# Shaping a minibinder for a fumarylacetoacetase-like domain

How can a small helical protein hold a surface that mixes greasy and polar chemistry? The site on this fumarylacetoacetase-like C-terminal domain-containing protein from Halobacteria combines aromatic and aliphatic side chains with charged groups and loop backbone. Covering the former releases water, but burying the latter is costly without hydrogen-bond partners.

Target: MRSLDIDSIGTFVALGGTFSSHQAEKDRTYRWPDFWTLPDAAVISGGDAVVLPPEVDAVNPGAELTAVIGTDIHRASEEEAWDAIEGFTISNDVTATGDWPGWSDPDHPMITGVGYKCLATFSPIRREVTPKRDRSHYQDLSVKVTVDGETSVSGSTSQMDFSIPEMVSFASNVTPLRENDVVALGDPGEPSVTLDEADSVTCSIESVGELTNEVHRL

Starting binder, 68 residues: MKFDNFDDLVDGFIDFMSQPEKTFSEAVEFYNDMYEFFYENRNDLTEDEVYQLLQMLNTLQQLLFKLR

Structure prediction before any mutation:
């Protein structure tokens, strides 16, 4: 099992609206995921601390099955996209969810989404890359988040409305994807426990592994 | 700044990007308008239109990181 070099991730694409629980909130079926790119300054590995700045009121976790790219692709077909995946890991879609200075603007609600996820330390990723299995393996994997041992999210990849090849193909249209780039495939959402005063958070995905980070507030 | 259709959005993007200097506030406003268009219309766009829009949105996200 190889270790991902987080300092050499060129592009981190994160997808949203990929789980059925998120689509039910919007009164509309989506043909395409949402997306954003995450800056390298936000990325940390397992065992590092998620650091909550004092101006951030509320913070949610989100366990995401995350594809690791092993072969360069751009505007890839689904078959090309699947073939390009080396394996899978786990990322945590740490999200500020309150008002906070600099990125929280009631007159510009969409910038809030970008700002809420791009804070330093808000993109934990597990370094261990679990080798790719057959596509059917990923159809129904347990996805969990625990916060100080309390279950916050309990879901399954069976809730994903897009196949993994579809999602990586889509991401290759956002930007060229190169070896060691990553695509986070979305999270089940609806955390019942947040990170505001937590000591630790663990994201777990069946057969892929676990990602654990301490949580500190400045 | 809102867009009536995809061609209007493309014209707006070209005009915005051709300006010699841009502030963070101007880029935020344009990004939000363009992202709103994507959000409201993504089920109605062709594959080529989605591809172009994704390139424009990614370009604006990079501009926002540069200007902040």
């Amino acid at each position: 099992m190889r270790s991902l070099d987080i300092d050499s991730i060129g592009t981190f694409v994160a997808l949203g609206g990929t789980f059925s629980s998120h689509q039910a909130e919007k009164d509309r079926t989506y043909r395409w995921p949402d997306f954003w790119t995450l800056p390298d300054a936000a990325v940390i590995s397992g065992g590092d601390a998620v650091v909550l700045p004092p101006e951030v009121d509320a913070v949610n976790p989100g366990a995401e099955l995350t594809a690791v790219i092993g072969t360069d692709i751009h505007r890839a077909s689904e078959e090309e996209a699947w073939d390009a995946i080396e394996g899978f890991t786990i990322s945590n879609d740490v999200t500020a969810t309150g008002d906070w200075p600099g990125w929280s603007d009631p007159d510009h609600p969409m910038i809030t989404g970008v700002g809420y996820k791009c804070l330093a330390t808000f993109s934990p990723i597990r370094r261990e890359v679990t080798p790719k299995r057959d596509r059917s393996h990923y159809q129904d994997l347990s996805v969990k988040v625990t916060v100080d041992g309390e279950t916050s999210v309990s879901g399954s990849t069976s809730q994903m409305d897009f196949s993994i090849p579809e999602m990586v193909s889509f991401a290759s249209n956002v930007t060229p994807l190169r070896e060691n780039d990553v695509v986070a495939l979305g999270d089940p959402g609806e955390p019942s426990v947040t990170l505001d005063e937590a000591d630790s958070v663990t994201c777990s995905i069946e057969s892929v592994g676990e990602l654990t980070n301490e949580v500190h507030r400045l | 700044m809102k867009f009536d259709n995809f061609d209007d959005l493309v014209d707006g993007f070209i005009d915005f990007m051709s300006q010699p200097e841009k502030t963070f506030s101007e880029a935020v406003e344009f990004y939000n308008d363009m992202y709103e268009f994507f959000y409201e219309n993504r089920n109605d766009l062709t594959e080529d239109e989605v591809y172009q829009l994704l390139q424009m949105l990614n370009t604006l996200q990079q501009l926002l990181f540069k200007l902040r």

All structures and binding effects here are computed predictions, not measurements. Each design makes substitutions in the incumbent, the best binder so far, and is compared with it. The first incumbent is the starting binder, which cannot be placed reliably on the target.

## Design 1: Phe24→Val/Tyr31→Lys/Arg42→Ile/Phe65→Ser

Problem: Do these substitutions impair binding?

Solution: Yes, predicted binding is impaired. Three aromatic rings and an arginine disappear from helices 2 and 3, but neither binder docks convincingly, so no contact explains the result. The starting binder stays.

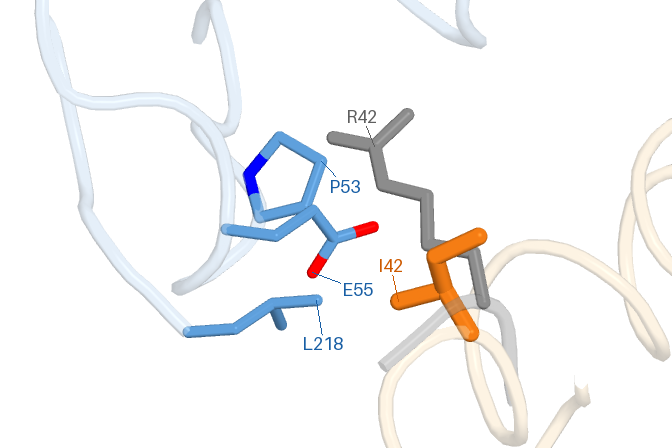
Arg42→Ile near target Pro53, Glu55 and Leu218, with the old binder laid onto the new pose; old side chains are gray, new ones orange and target residues blue. The close-ups each come from a single predicted structure, whose polar contacts are dashed; the description keeps to bonds found in a majority of the models.

## Design 2: Tyr35→Phe/Arg42→Lys

Problem: Would this variant lose grip on the target?

Solution: Yes, its modelled grip loosens. Both helix 2 substitutions are conservative, though each reduces hydrogen-bonding capacity. Without a trustworthy pose, the cause is unknown.

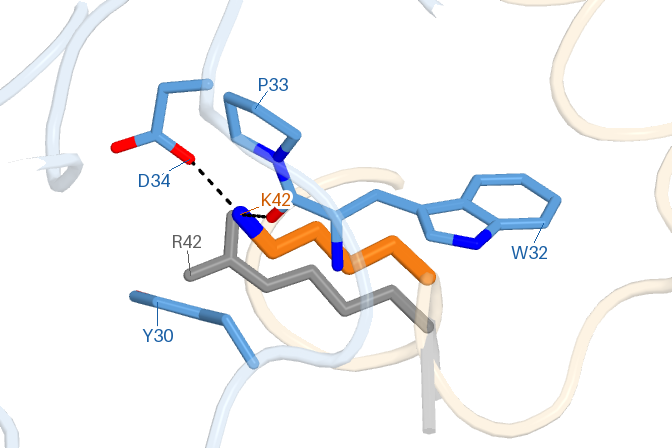
Arg42→Lys with target Tyr30, Trp32, Pro33 and Asp34.

## Design 3: Gln55→Arg/Gln62→Leu

Problem: Gain, loss or no change from this pair?

Solution: A predicted loss. Helix 3 trades two neutral amides for a positive charge and a hydrocarbon, and the binder's placement remains uncertain.

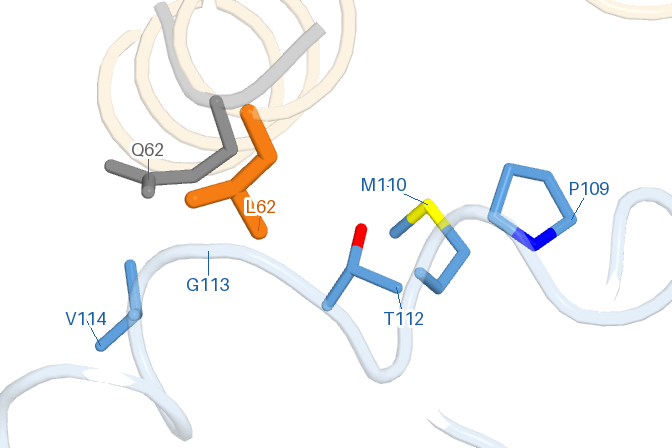
Gln62→Leu near target Pro109, Met110 and Val114, with the old binder laid onto the new pose.

## Design 4: Gln62→Leu

Problem: Does this substitution alone gain or lose affinity?

Solution: It loses predicted affinity. Leucine is thus unfavorable here even without Arg55. The missing amide may matter, but no dependable contacts show how.

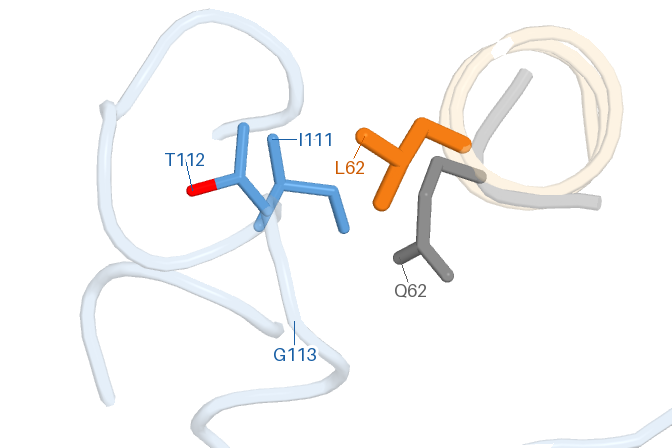
Gln62→Leu near target Ile111, Thr112 and Gly113, with the old binder laid onto the new pose.

## Design 5: Leu64→Pro

Problem: Does this proline hurt or help binding?

Solution: Neither, by prediction. Proline usually disrupts helices, and this one lies near the end of helix 3. A tie between two uncertainly docked binders says little about tolerance, and the incumbent stays.

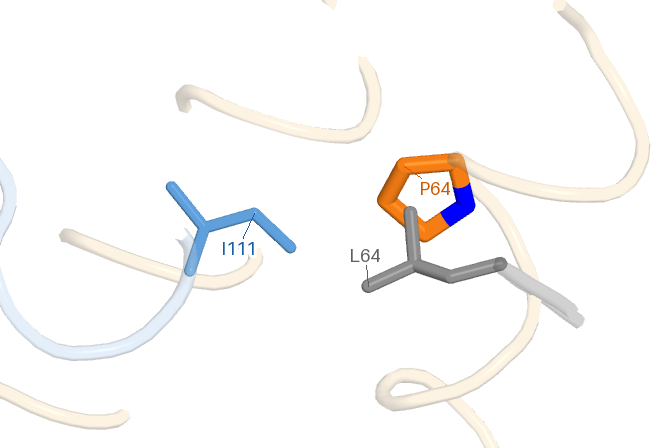
Leu64→Pro with target Ile111.

## Design 6: Phe38→Trp/Arg42→Tyr

Problem: With these substitutions, would the binder hold on more firmly?

Solution: No, less firmly in the model. Helix 2 gains aromatic bulk and loses a charge, with no credible pose to assign blame.

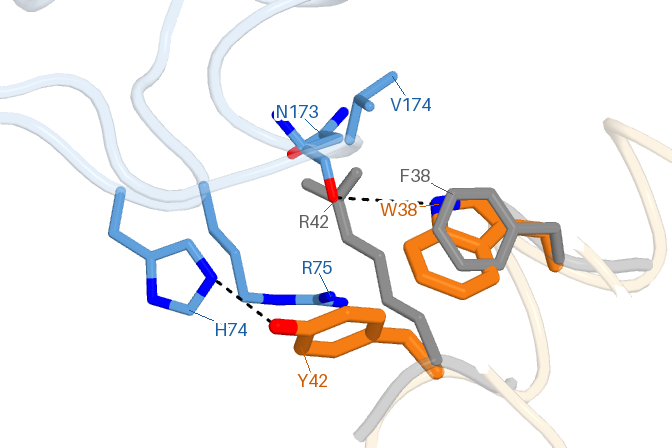
Phe38→Trp/Arg42→Tyr near target Arg75, Asn173 and Val174, with the old binder laid onto the new pose.

## Design 7: Val28→Tyr/Tyr35→Arg/Asn43→Asp/Gln55→Leu

Problem: Is binding impaired by this set?

Solution: Yes, computed binding weakens. Size, charge and polarity change across helices 2 and 3, and docking is still too uncertain to interpret.

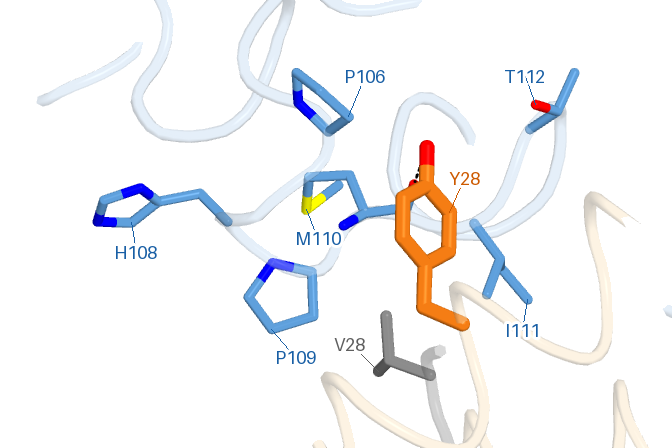
Val28→Tyr with target His108, Pro109, Met110 and Ile111.

## Design 8: Asn58→His

Problem: Would this variant's grip loosen?

Solution: No, its predicted grip tightens greatly. The binder now adopts a well-defined pose, with His58 of helix 3 resting against the target's strand residues Phe35 and Thr37. Imidazole offers a flat ring while remaining polar, which plausibly suits an aromatic and a hydroxyl-bearing neighbor better than a small amide does. This design becomes the incumbent.

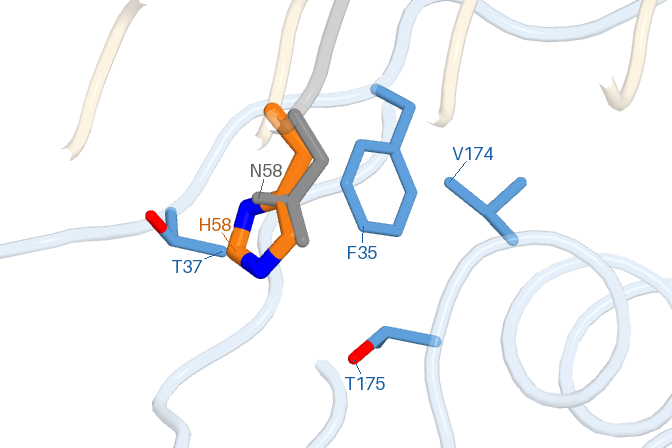
Asn58→His with target Phe35, Thr37, Val174 and Thr175.

## Design 9: Phe38→Asp/Asn43→Asp/Tyr51→Phe/Gln55→Glu

Problem: Is this a gain, a loss or no change?

Solution: A large predicted loss, and the defined pose vanishes. In the incumbent, Phe38 grazes target Pro33 and Asp34, while Asn43 hydrogen-bonds to the backbone of target Thr29 and Arg31. Tyr51 lies against target Phe170 and Asn173, and Gln55 bonds to that asparagine's backbone.

The new carboxylates cannot donate hydrogen bonds as the amides can, and Asp38 may repel target Asp34. Either could contribute, but neither is isolated. The incumbent stays.

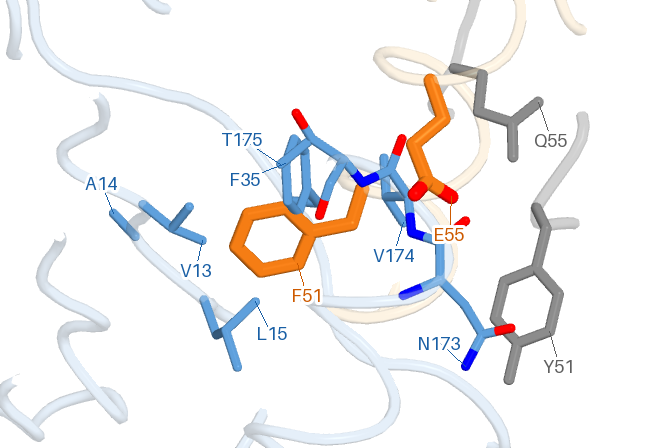
Tyr51→Phe/Gln55→Glu near target Phe35, Asn173 and Val174, with the variant laid onto the earlier design's pose.

## Design 10: Phe38→Trp/Tyr51→Phe

Problem: Does this pair gain or lose affinity?

Solution: It gains predicted affinity. Where Phe38 only brushes the target, Trp38 packs against target Trp32 and hydrogen-bonds to Asp34. Indole's broad face and NH donor seem suited to this mixed patch, although Trp38 brought no gain alongside Tyr42 in design 6. Phe51 keeps the tyrosine's contacts with target Phe170 and Asn173, suggesting that the hydroxyl is dispensable. Credit belongs to the pair, and both carry forward.

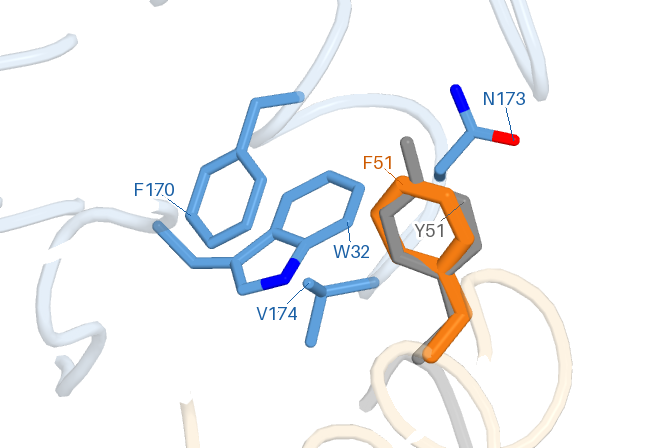
Tyr51→Phe with target Trp32, Phe170, Asn173 and Val174.

## Design 11: Tyr39→Asp/Glu47→Lys/Gln55→Arg/Gln61→His

Problem: Do these substitutions hurt or help?

Solution: They help predicted binding. Position 39 gives up packing on target Tyr30 and Met110 for a hydrogen bond from its backbone to target Arg28. Lys47 leans on target Trp32 as glutamate does, and a cation may suit that ring better. Arg55 retains the bond to the target's Asn173 backbone and the contact with Val174, but approaches the like-charged Arg75.

His61 keeps target Val114, while losing glutamine's packing on Trp36 and its bonds to Thr37 and Gly113. Binder His58 also leaves Thr37. With so much surrendered, the contacts do not readily explain the gain. All four substitutions enter the incumbent.

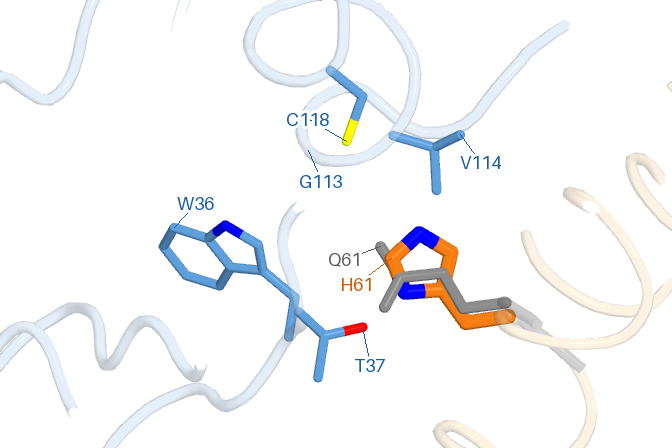
Gln61→His with target Trp36, Thr37, Gly113 and Val114.

## Design 12: Arg42→Glu/Phe51→Ile

Problem: Would this pair give a firmer hold?

Solution: No, the modelled hold is far weaker, with no reliable pose. The incumbent's Arg42 lies against target Tyr30, bonds to the Trp32 backbone and forms a salt bridge with Asp34. Its Phe51 spans target Trp32, Phe170, Asn173 and Val174. Glutamate would face a like charge and isoleucine would cover less surface, so either may be responsible. Neither is kept.

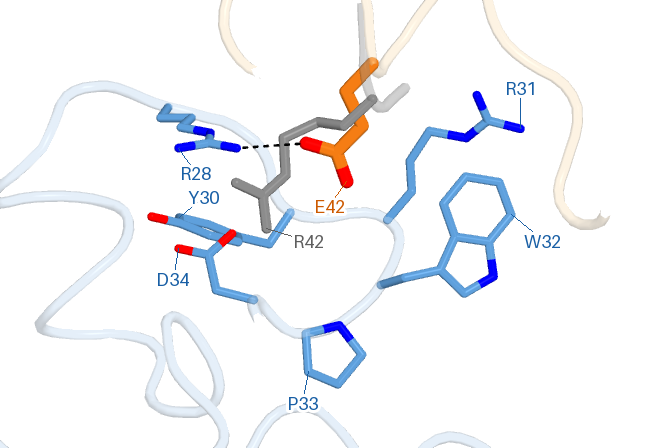
Arg42→Glu with target Tyr30, Trp32 and Asp34.

## Design 13: Phe24→Tyr/Arg68→Gln

Problem: Do these substitutions impair binding?

Solution: No, predicted binding is left about intact. Phe24 only skims target Met110, and Tyr24 has no persistent contact, nor does either residue at the binder's tail. Binder Val28 and His61 lose target Met110 and Val114, apparently at little cost. The incumbent stays.

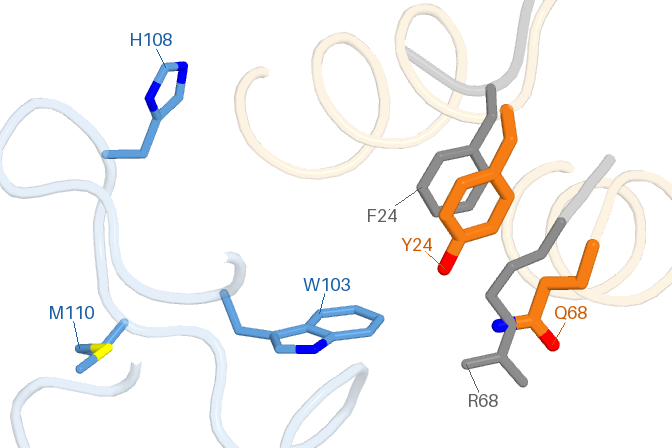
Phe24→Tyr/Arg68→Gln with target Trp103, His108 and Met110.

## Design 14: Glu40→Asp/Phe51→Gln

Problem: Would this variant lose grip?

Solution: Yes, its computed grip loosens sharply. Position 40 loses only a glancing touch on target Arg28. Gln51 keeps target Asn173 but abandons Trp32, Phe170 and Val174. Removing a ring from this hydrophobic cluster is the likelier cause, though it is not tested alone. The incumbent stays.

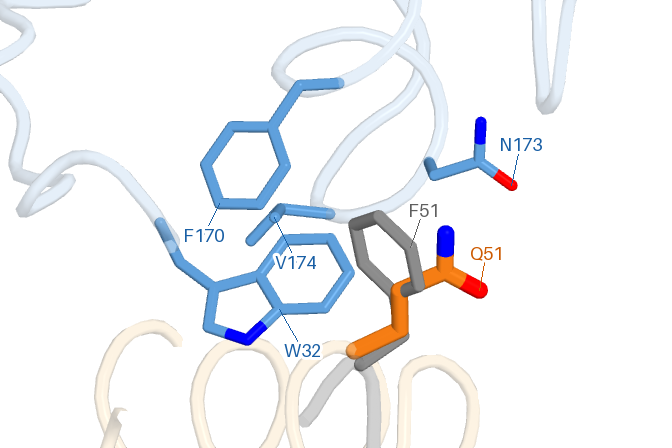
Phe51→Gln with target Trp32, Phe170, Asn173 and Val174.

## Design 15: Val28→Leu

Problem: Gain, loss or no change from this substitution?

Solution: Essentially no predicted change. The longer helix 2 side chain moves its contact from target Met110 to neighboring Pro109, apparently an even exchange. Val28 stays.

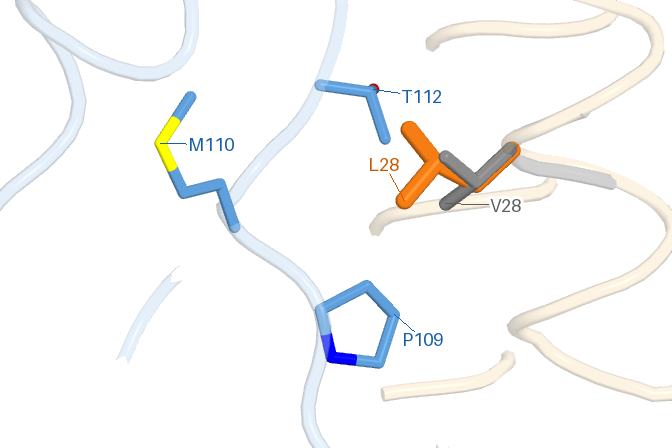
Val28→Leu with target Pro109, Met110 and Thr112.

## Design 16: Phe65→Leu

Problem: Does this variant gain or lose affinity?

Solution: Neither; predicted affinity is about unchanged. Near the end of helix 3, leucine still reaches target Pro39 but misses Cys118, while binder Val28 shifts from target Met110 to Ile111. A ring seems unnecessary here, but without a gain Phe65 stays.

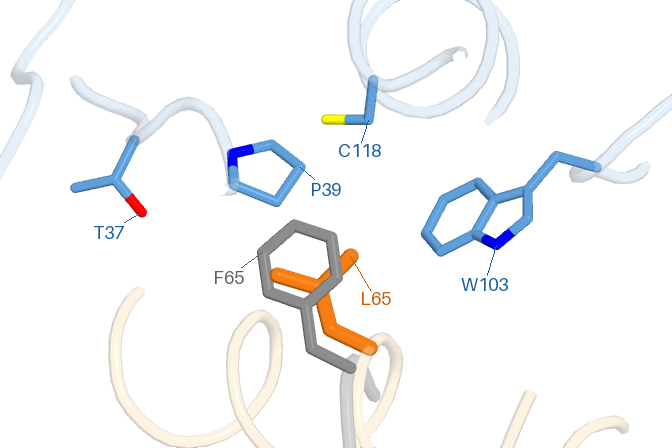
Phe65→Leu with target Thr37, Pro39 and Cys118.

## Design 17: Asp39→Asn/Arg42→Ala/His61→Tyr/Phe65→Tyr

Problem: Does this set hurt or help binding?

Solution: It hurts predicted binding, and the pose shifts. Asn39 loses the bond to target Arg28. Ala42 has a backbone bond to target Trp32, but neither the Asp34 salt bridge nor the Tyr30 packing. Tyr61 exchanges target Val114 for Ile111 and a bond to the Thr37 backbone, while Tyr65 keeps Pro39 and loses Cys118.

Binder Val50, Leu54 and Leu64 gain packing, but Val28 loses target Met110, Tyr35 its bond to Asp34, and Phe51 its contact with Trp32. Disruption around target Trp32 and Asp34 may outweigh the gains. The incumbent stays.

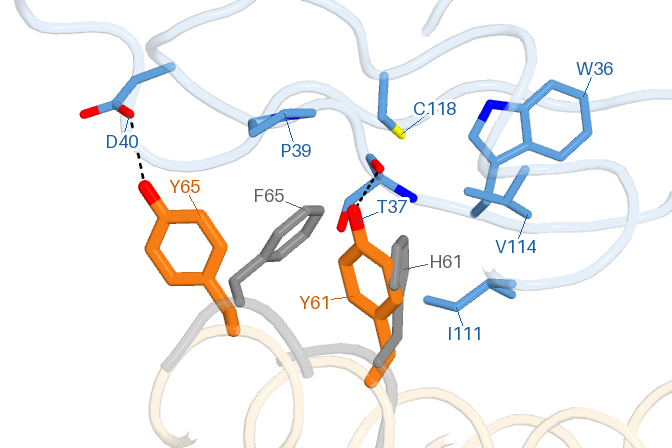
His61→Tyr/Phe65→Tyr with target Thr37, Pro39, Ile111, Val114 and Cys118.

## What this target wants

Design 11 is the overall best, with a confidently modelled interface and far better predicted binding than the start. It carries Phe38→Trp/Tyr39→Asp/Glu47→Lys/Tyr51→Phe/Gln55→Arg/Asn58→His/Gln61→His.

Final binder: MKFDNFDDLVDGFIDFMSQPEKTFSEAVEFYNDMYEFWDENRNDLTKDEVFQLLRMLHTLHQLLFKLR

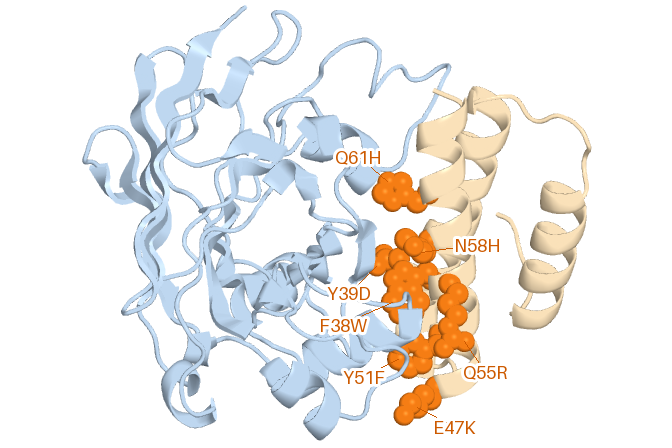
The final complex, target pale blue and binder pale orange, with side chains that differ from the start as orange spheres.

On helix 3, the predictions favor histidine at 58 against target Phe35, the only gain traced to a single substitution. They also favor an aromatic ring at 51, which joins Val50 and Leu54 in covering target Trp32, Phe170 and Val174. Gln62 supplies an amide for target Thr37.

On helix 2, they favor hydrogen-bond donors. Tyr35, Trp38 and Arg42 converge on target Asp34, while Asn32 and Asn43 bond to target loop backbone. Positions 24, 28, 65 and 68 tolerate the modest changes tried in designs 13, 15 and 16.

The predictions argue against replacing Arg42, removing the ring at 51, placing leucine at 62, or adding acids at 38, 43 and 55 together. Apart from leucine at 62, tested in an uncertainly docked binder, these warnings are inferred from combined substitutions.